The target is a peptidase C39-like domain-containing protein from Acidithiobacillus. Its binding site is a mostly helical surface where aromatic and aliphatic side chains lie among charged ones.

Target sequence: MHKYQGSLDGLCGPYAVVNAFHLLGCDDEVLEDIFKVACQSPVRSRWPDLLWEGTGLGDLQRMIRSVMKLPCIDTSDLKVVYPFLNNNYVNTKNYWEHFCGFTDNERFKCGILGLHSPGEHWIVFKREGRLIEFYDSSPKRPRIRKRIRSIDAAGRRRKPANWLVEPRETILFQSRS

Starting binder, a 63-residue minibinder: SRYLKEIRRIKDQKIENKPLLLALAYAFGLPEKEQKIVESLARKGKYDEAYDFIEKFLEKEEQ

Predicted starting complex, target first:
């Protein structure tokens, strides 16, 4: 077992779901139920590999759907959107233009992004004007603010140190009203 | 099974991580009663006992 740093990061998917619902207003006691349901939602054959390889988008979709069915959570005004599943963008600039169109909306609450650099990771975010405020499940990095223009998308990085997001791994939580 | 092999591997590494312990209990198919026992041990920081409990349950299920 050579890659120890990434093995506990395999739970970043369930924690991204928990952190998203925390930002949506769920109390701490409900968050424990959310984590349990998230862990139980993937197809059983995905375990134990999920612990070390991490969650895919399909796993997160199942987690979110299951959490939205919890009776202790009022989701009647909540909509979950996957705006880029069909690769409906042409480059980094176009992705962020569409992203901003979805997230500058008054109904937008928070979201989850799939990072592919600096490592494979699921991370929760909110919009703060021209900035994205990230909420990492790591206890050492609770909040990170970045300008949208400083993040690359879709497999191309301008610099090795730049964050790289996968557009298809964009999950948005919006109010219906 | 893969679950039993995995819990044994985790025990050998002596990982003290509450989220991992809870994920194991929830995802590896422990019944509600047994999940509650693991939750209690985790709250008390009794990681070795919790891992042993999960392993023992899984051994019984594979018999």
């Amino acid at each position: 077992m050579h890659k120890y740093q990434g093995s506990l990061d395999g739970l970043c998917g369930p924690y991204a779901v928990v952190n998203a619902f925390h930002l949506l207003g769920c109390d701490d006691e409900v968050l424990e139920d959310i984590f349990k349901v998230a862990c139980q939602s993937p197809v059983r054959s995905r375990w134990p590999d999920l612990l070390w390889e991490g969650t895919g988008l399909g796993d997160l979709q199942r987690m979110i759907r299951s959490v939205m069915k919890l009776p202790c959570i009022d989701t009647s005004d909540l909509k979950v959107v996957y705006p880029f599943l069909n690769n409906n963008y042409v480059n980094t600039k176009n992705y962020w233009e569409h992203f901003c169109g979805f997230t500058d909306n008054e109904r937008f609450k928070c979201g989850i992004l799939g990072l592919h650099s600096p490592g494979e990771h699921w991370i929760v975010f909110k919009r703060e004007g021209r900035l994205i405020e990230f909420y990492d499940s790591s206890p050492k990095r609770p909040r990170i603010r970045k300008r949208i223009r400083s993040i690359d998308a879709a497999g191309r990085r301008r610099k090795p140190a730049n964050w790289l997001v996968e557009p298809r791994e964009t999950i948005l939580f919006q109010s219906r009203s | 099974s893969r679950y039993l092999k995995e819990i044994r591997r985790i025990k050998d590494q002596k990982i003290e991580n509450k989220p991992l312990l809870l994920a194991l209990a929830y995802a590896f198919g422990l019944p509600e009663k047994e999940q509650k026992i693991v939750e209690s041990l985790a709250r008390k920081g009794k990681y070795d006992e919790a891992y042993d409990f999960i392993e023992k349950f899984l051994e019984k299920e594979e018999q």

The binder's first helix lay against the target's Pro48 and Trp52, its second ran past Leu11, Phe35 and Trp47, and its third reached Lys36. All structures and binding outcomes here were computed, not measured.

The first candidate changed Ala27 to Gly in the second helix, where the alanine had rested on the target's Trp47. There was reason to predict stronger binding, and it became the current lead. Gly27 only grazed the target's Cys39, Arg44 and Trp47, so losing the methyl group may have eased a tight fit.

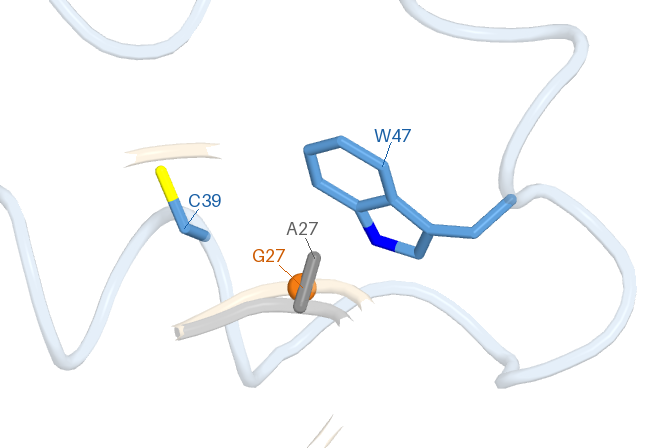
Ala27 to Gly near the target's Cys39 and Trp47, with the old side chain in gray, the new in orange and target residues in blue. Only one of the repeated predictions is pictured each time, with dashes for its possible hydrogen bonds; the text follows the consensus of the predictions, so the two can differ.

Next came Ile10 to Met, at a first-helix residue that lay against the target's Trp52. This binder was predicted to underperform the current lead. Methionine left Trp52 and only brushed the target's Tyr4, suggesting that the flexible chain covered the tryptophan less well.

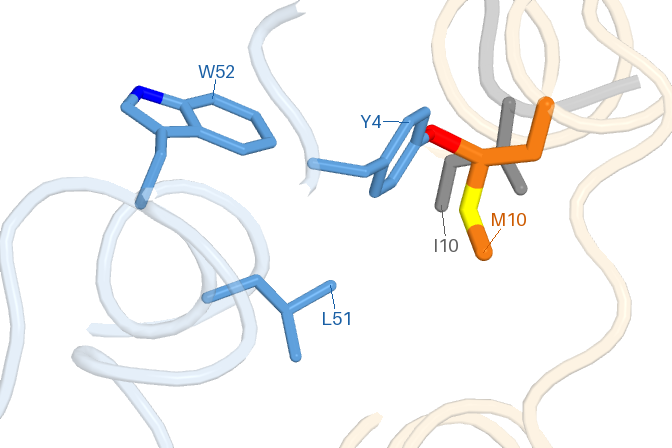
Ile10 to Met with the target's Tyr4, Leu51 and Trp52.

Pro19 to Leu replaced a second-helix contact with the target's Tyr15. Compared with the current lead, predicted affinity was about the same, and the edit was set aside. Leucine reached the target's Phe35 as well as Tyr15, but contacts elsewhere were both gained and lost, perhaps cancelling out.

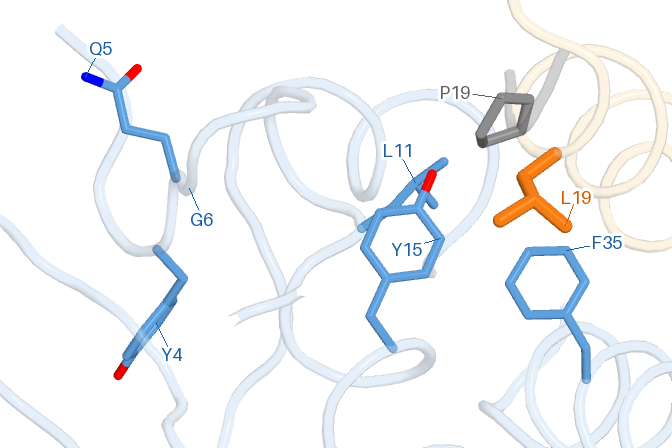
Pro19 to Leu among target residues including Leu11, Tyr15 and Phe35.

In the third helix, Gln35 to Asp altered a hydrogen-bond partner of the target's Lys36. The prediction was a looser binder. Aspartate formed a salt bridge with that lysine, but the binder's Phe28 came off the target's Trp47 and Pro48. The charge pair may not have repaid the lost packing.

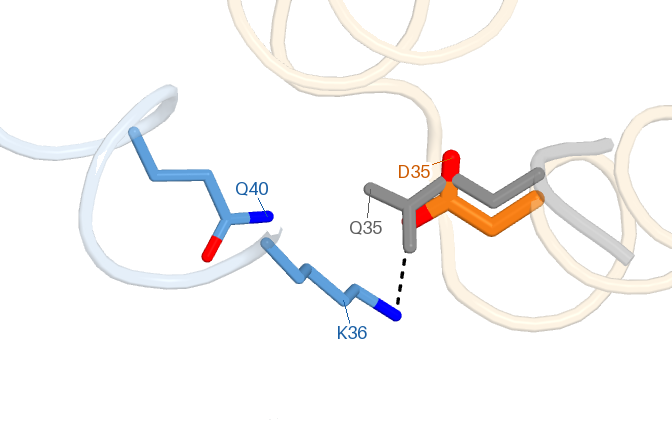
Gln35 to Asp with the target's Lys36 and Gln40.

One candidate paired Arg2 to His with Tyr26 to Lys. In the first helix, the arginine had bonded to the backbone of the target's Ser45 and Trp47, touched Pro48 and formed a salt bridge with Asp49. In the second, the tyrosine had lain across the target's Phe35, Lys36 and Cys39. Following these edits, the binder was expected to bind far more weakly. No reliable pose emerged, and the pair could not show which edit was responsible.

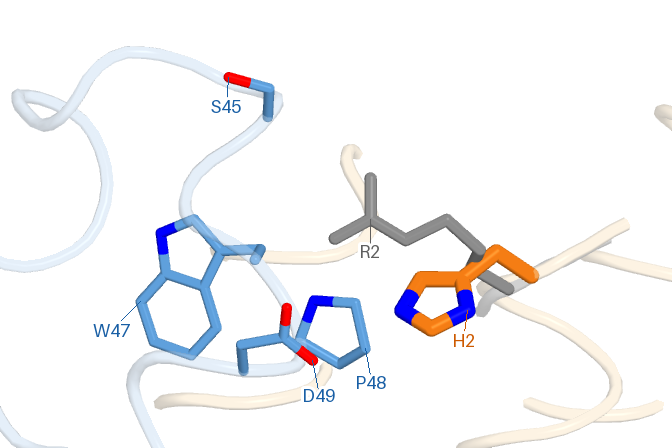
Arg2 to His, laid onto the earlier design's pose, with the target's Ser45, Trp47, Pro48 and Asp49.

Tyr26 to Glu changed that same tyrosine alone. In the model it appeared to impair binding severely, again leaving the pose uncertain. Even with the target's Lys36 nearby, an acid was apparently no substitute for a broad ring.

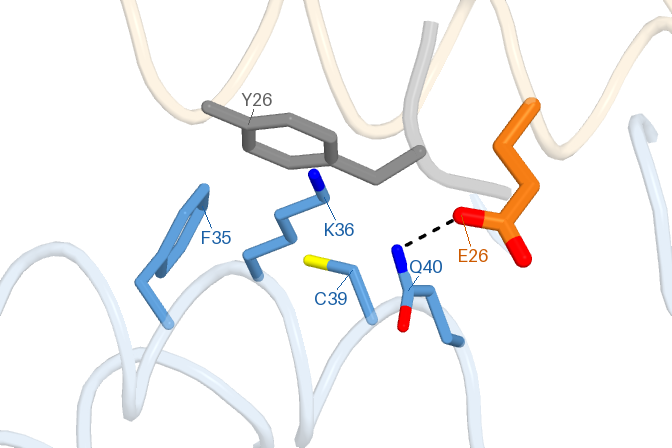
Tyr26 to Glu with the target's Phe35, Lys36, Cys39 and Gln40.

Leu22 to Phe and Gly27 to Phe came together in the second helix. The leucine had skimmed the target's Phe35, and the glycine had made only light contacts. There was reason to expect much weaker binding. Phe22 stayed peripheral, while Phe27 pressed against the target's Leu11, Cys39, Trp47 and Leu51. The binder's Phe28 lost Trp47 and Pro48, so the added bulk may have displaced useful packing.

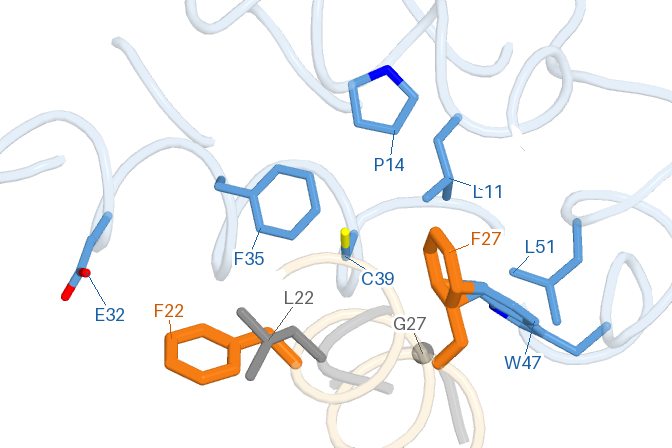
Leu22 to Phe and Gly27 to Phe among target residues including Leu11, Phe35, Trp47 and Leu51.

Tyr3 to Ser removed a first-helix ring that had covered the target's Arg44, Trp47 and Pro48 and hydrogen-bonded to the Arg44 backbone. The serine version fell behind the current lead in predicted binding. It retained only a faint touch on Pro48, probably being too short to do either job.

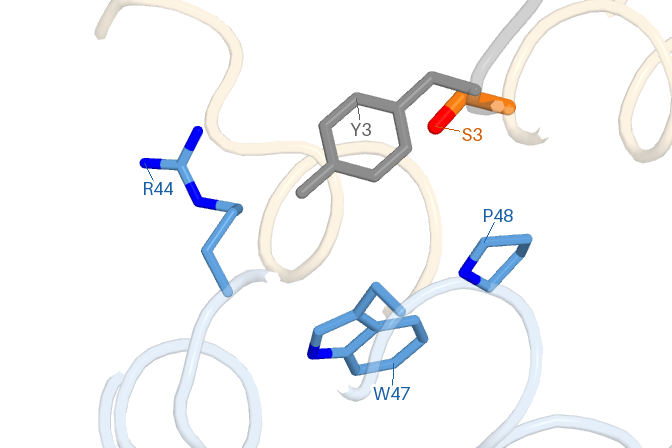
Tyr3 to Ser with the target's Arg44, Trp47 and Pro48.

Tyr26 to Phe took just the hydroxyl from the ring lying on the target's Phe35, Lys36 and Cys39. Against the current lead, it showed a loss of computed affinity. Phenylalanine kept Phe35 and Lys36 but not Cys39. The penalty was smaller than with glutamate, suggesting that the ring did much of the work and the hydroxyl refined the fit.

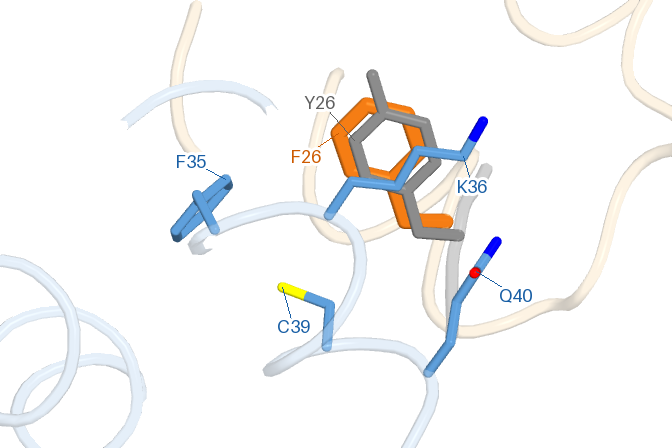
Tyr26 to Phe with the target's Phe35, Lys36, Cys39 and Gln40.

Tyr26 to Gln was then combined with Gly27 to Leu, replacing the same ring and the glycine beside the target's Trp47. This binder was predicted to be far looser, and no dependable pose was found. Ring loss, crowding or both could have been the cause.

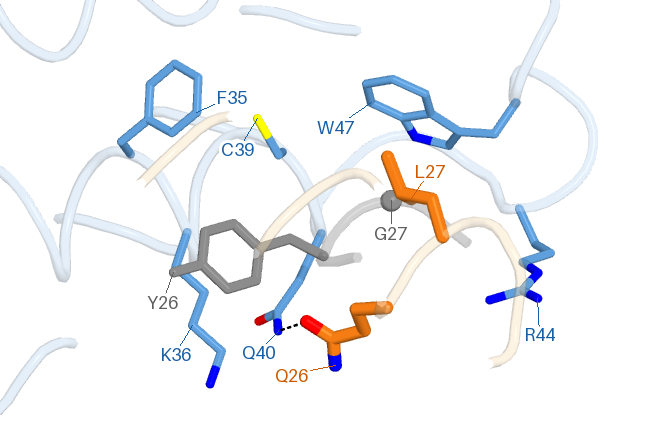
Tyr26 to Gln and Gly27 to Leu among target residues including Phe35, Cys39, Arg44 and Trp47.

Ala23 to Gly removed a second-helix methyl group nestled against the target's Leu11 and Trp47. After this edit, modelled binding was much weaker. Glycine made only glancing contacts, and the binder's Ile10 and Leu20 also lost packing. The methyl probably filled a small hollow, and another glycine may have loosened the helix.

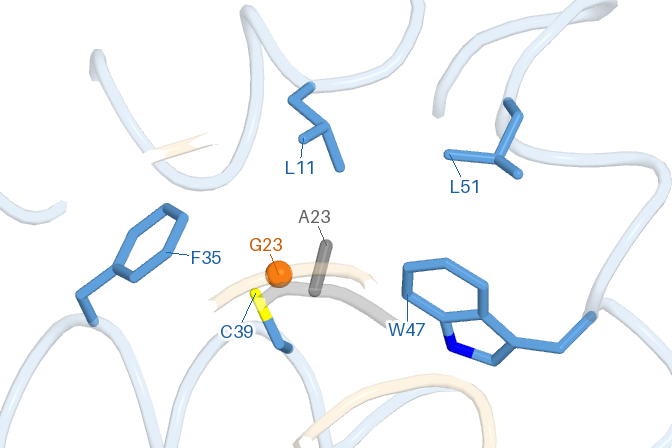
Ala23 to Gly with the target's Leu11, Phe35, Cys39, Trp47 and Leu51.

Another candidate joined Glu6 to Tyr with Tyr26 to Gln. The first-helix glutamate had touched the target's Pro48 and Trp52 and hydrogen-bonded to the latter, while the tyrosine had covered the Phe35 patch. The modelled pair appeared to damage binding badly and gave no trustworthy pose. Every candidate without a ring at position 26 had fared this way, so little could be inferred about Tyr6.

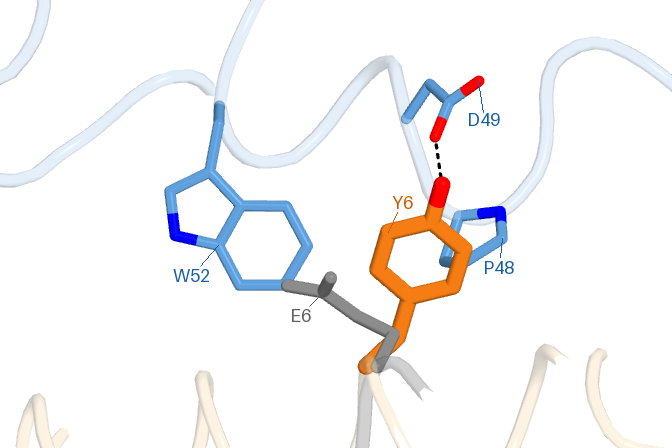
Glu6 to Tyr with the target's Pro48, Asp49 and Trp52.

Arg2 to Glu reversed the charge of the residue that bonded to the target's Asp49 and nearby backbone. There were grounds to expect weaker binding. Glutamate still touched the target's Pro48, but the salt bridge and hydrogen bonds disappeared, as might be expected of an acid facing another acid.

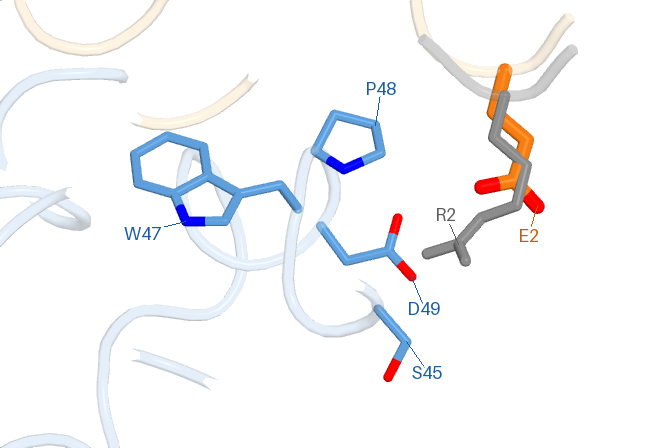
Arg2 to Glu with the target's Ser45, Trp47, Pro48 and Asp49.

Glu6 to Ala shortened the side chain that lay on the target's Pro48 and hydrogen-bonded to Trp52. This binder was predicted to outperform the current lead and replaced it. Alanine gave up the hydrogen bond but packed against both residues, while the binder's Leu24 and Phe28 took over from Leu20 on the target's Leu51. A small, uncharged group may have let the helices settle better.

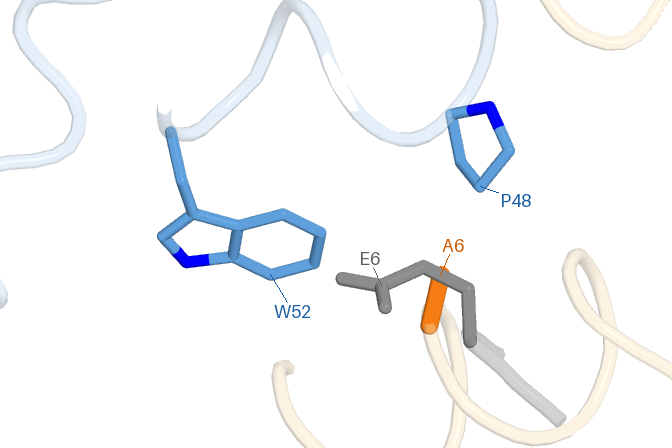
Glu6 to Ala with the target's Pro48 and Trp52.

Ala6 to Val enlarged that new contact with the target's Pro48 and Trp52. Relative to the current lead, predicted affinity fell. Valine kept both partners, but the binder's Ile10 lost Trp52, and its Leu24 and Phe28 lost Leu51. The branched side chain may have propped the surfaces apart.

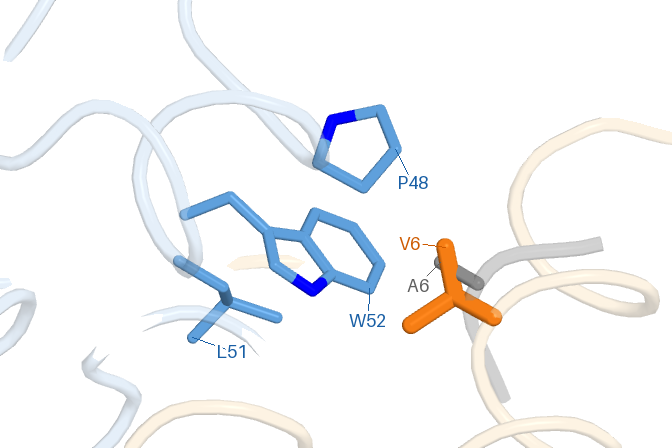
Ala6 to Val with the target's Pro48, Leu51 and Trp52.

Ile10 to Phe put a ring where isoleucine met the target's Trp52. The prediction placed it on a par with the current lead, so it was not kept. Phenylalanine reached the target's Leu8, Leu51 and Trp52, but the binder's Leu24 and Phe28 left Leu51, which looked like an even trade.

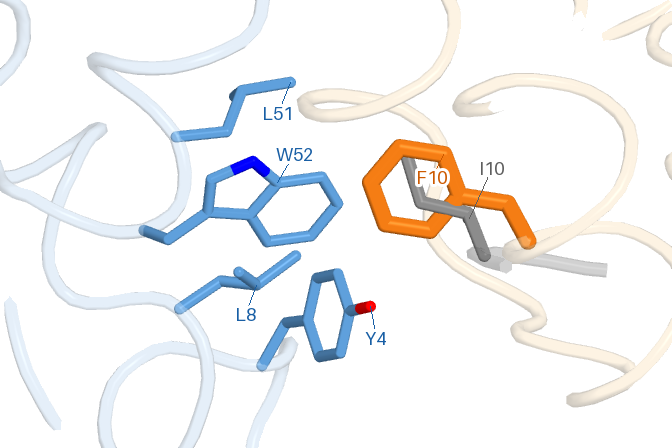
Ile10 to Phe with the target's Tyr4, Leu8, Leu51 and Trp52.

Gln13 to Met was combined with Pro19 to Leu. The first-helix glutamine had hardly reached the target's Leu8 and Trp52, and the proline had rested on Tyr15. With these edits, the binder was expected to bind more strongly, and both were kept. Met13 and the binder's Ile10 now packed against Leu8, while Leu19 spanned Tyr15 and Phe35, plausibly widening the nonpolar interface. Leu19 alone had been neutral in an earlier lead, but Met13 was never tried alone, so the credit could not be divided.

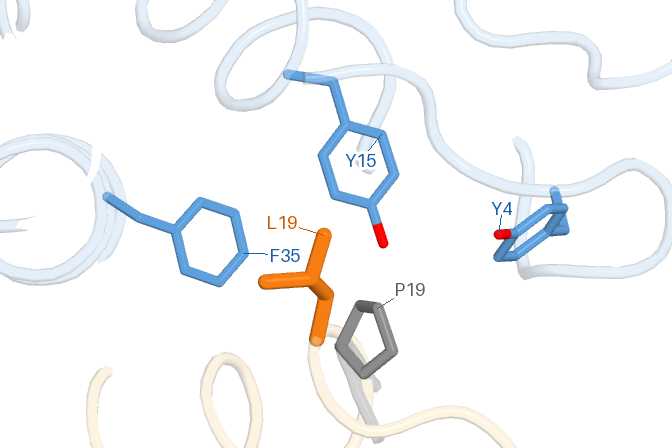
Pro19 to Leu with the target's Tyr4, Tyr15 and Phe35.

That candidate was the best overall, carrying Glu6 to Ala, Gln13 to Met, Pro19 to Leu and Ala27 to Gly. Its predicted binding was far better than the starting design's, with a confidently modelled interface.

Final binder: SRYLKAIRRIKDMKIENKLLLLALAYGFGLPEKEQKIVESLARKGKYDEAYDFIEKFLEKEEQ

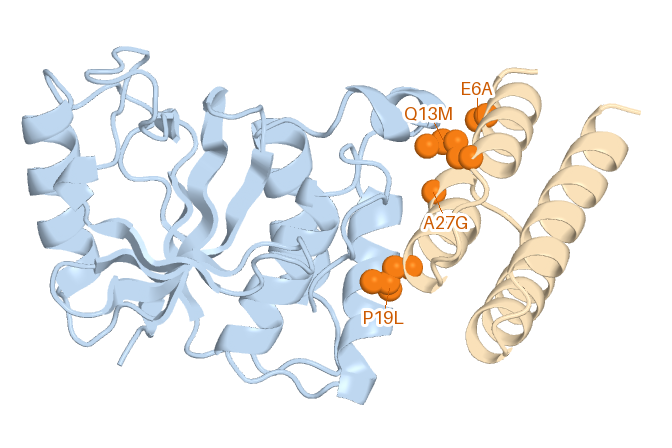
The final complex, with the target in pale blue, the binder in pale orange and side chains that differ from the start as orange spheres.

For this target, the predictions favored aromatic anchors with small residues close by. The binder did best with tyrosine at 26 over the target's Phe35 and Lys36, and tyrosine at 3 against Trp47 and Pro48, where its Phe28 also packed. The tight spots suited alanine at binder positions 6 and 23 and glycine at 27. Isoleucine or phenylalanine served at 10 against the target's Trp52, and methionine at 13 with leucine at 19 extended the nonpolar cover. Among polar contacts, the models preferred the binder's Arg2 facing the target's Asp49, and its Gln35 facing Lys36.

The predictions argued against losing the ring at binder position 3 or 26, removing the methyl at 23, putting an acid at 2 or 35, or using valine at 6 or methionine at 10. Bulk at 27 also looked risky, although it was only tried alongside other edits. New contacts often failed to help when they came at the expense of packing elsewhere.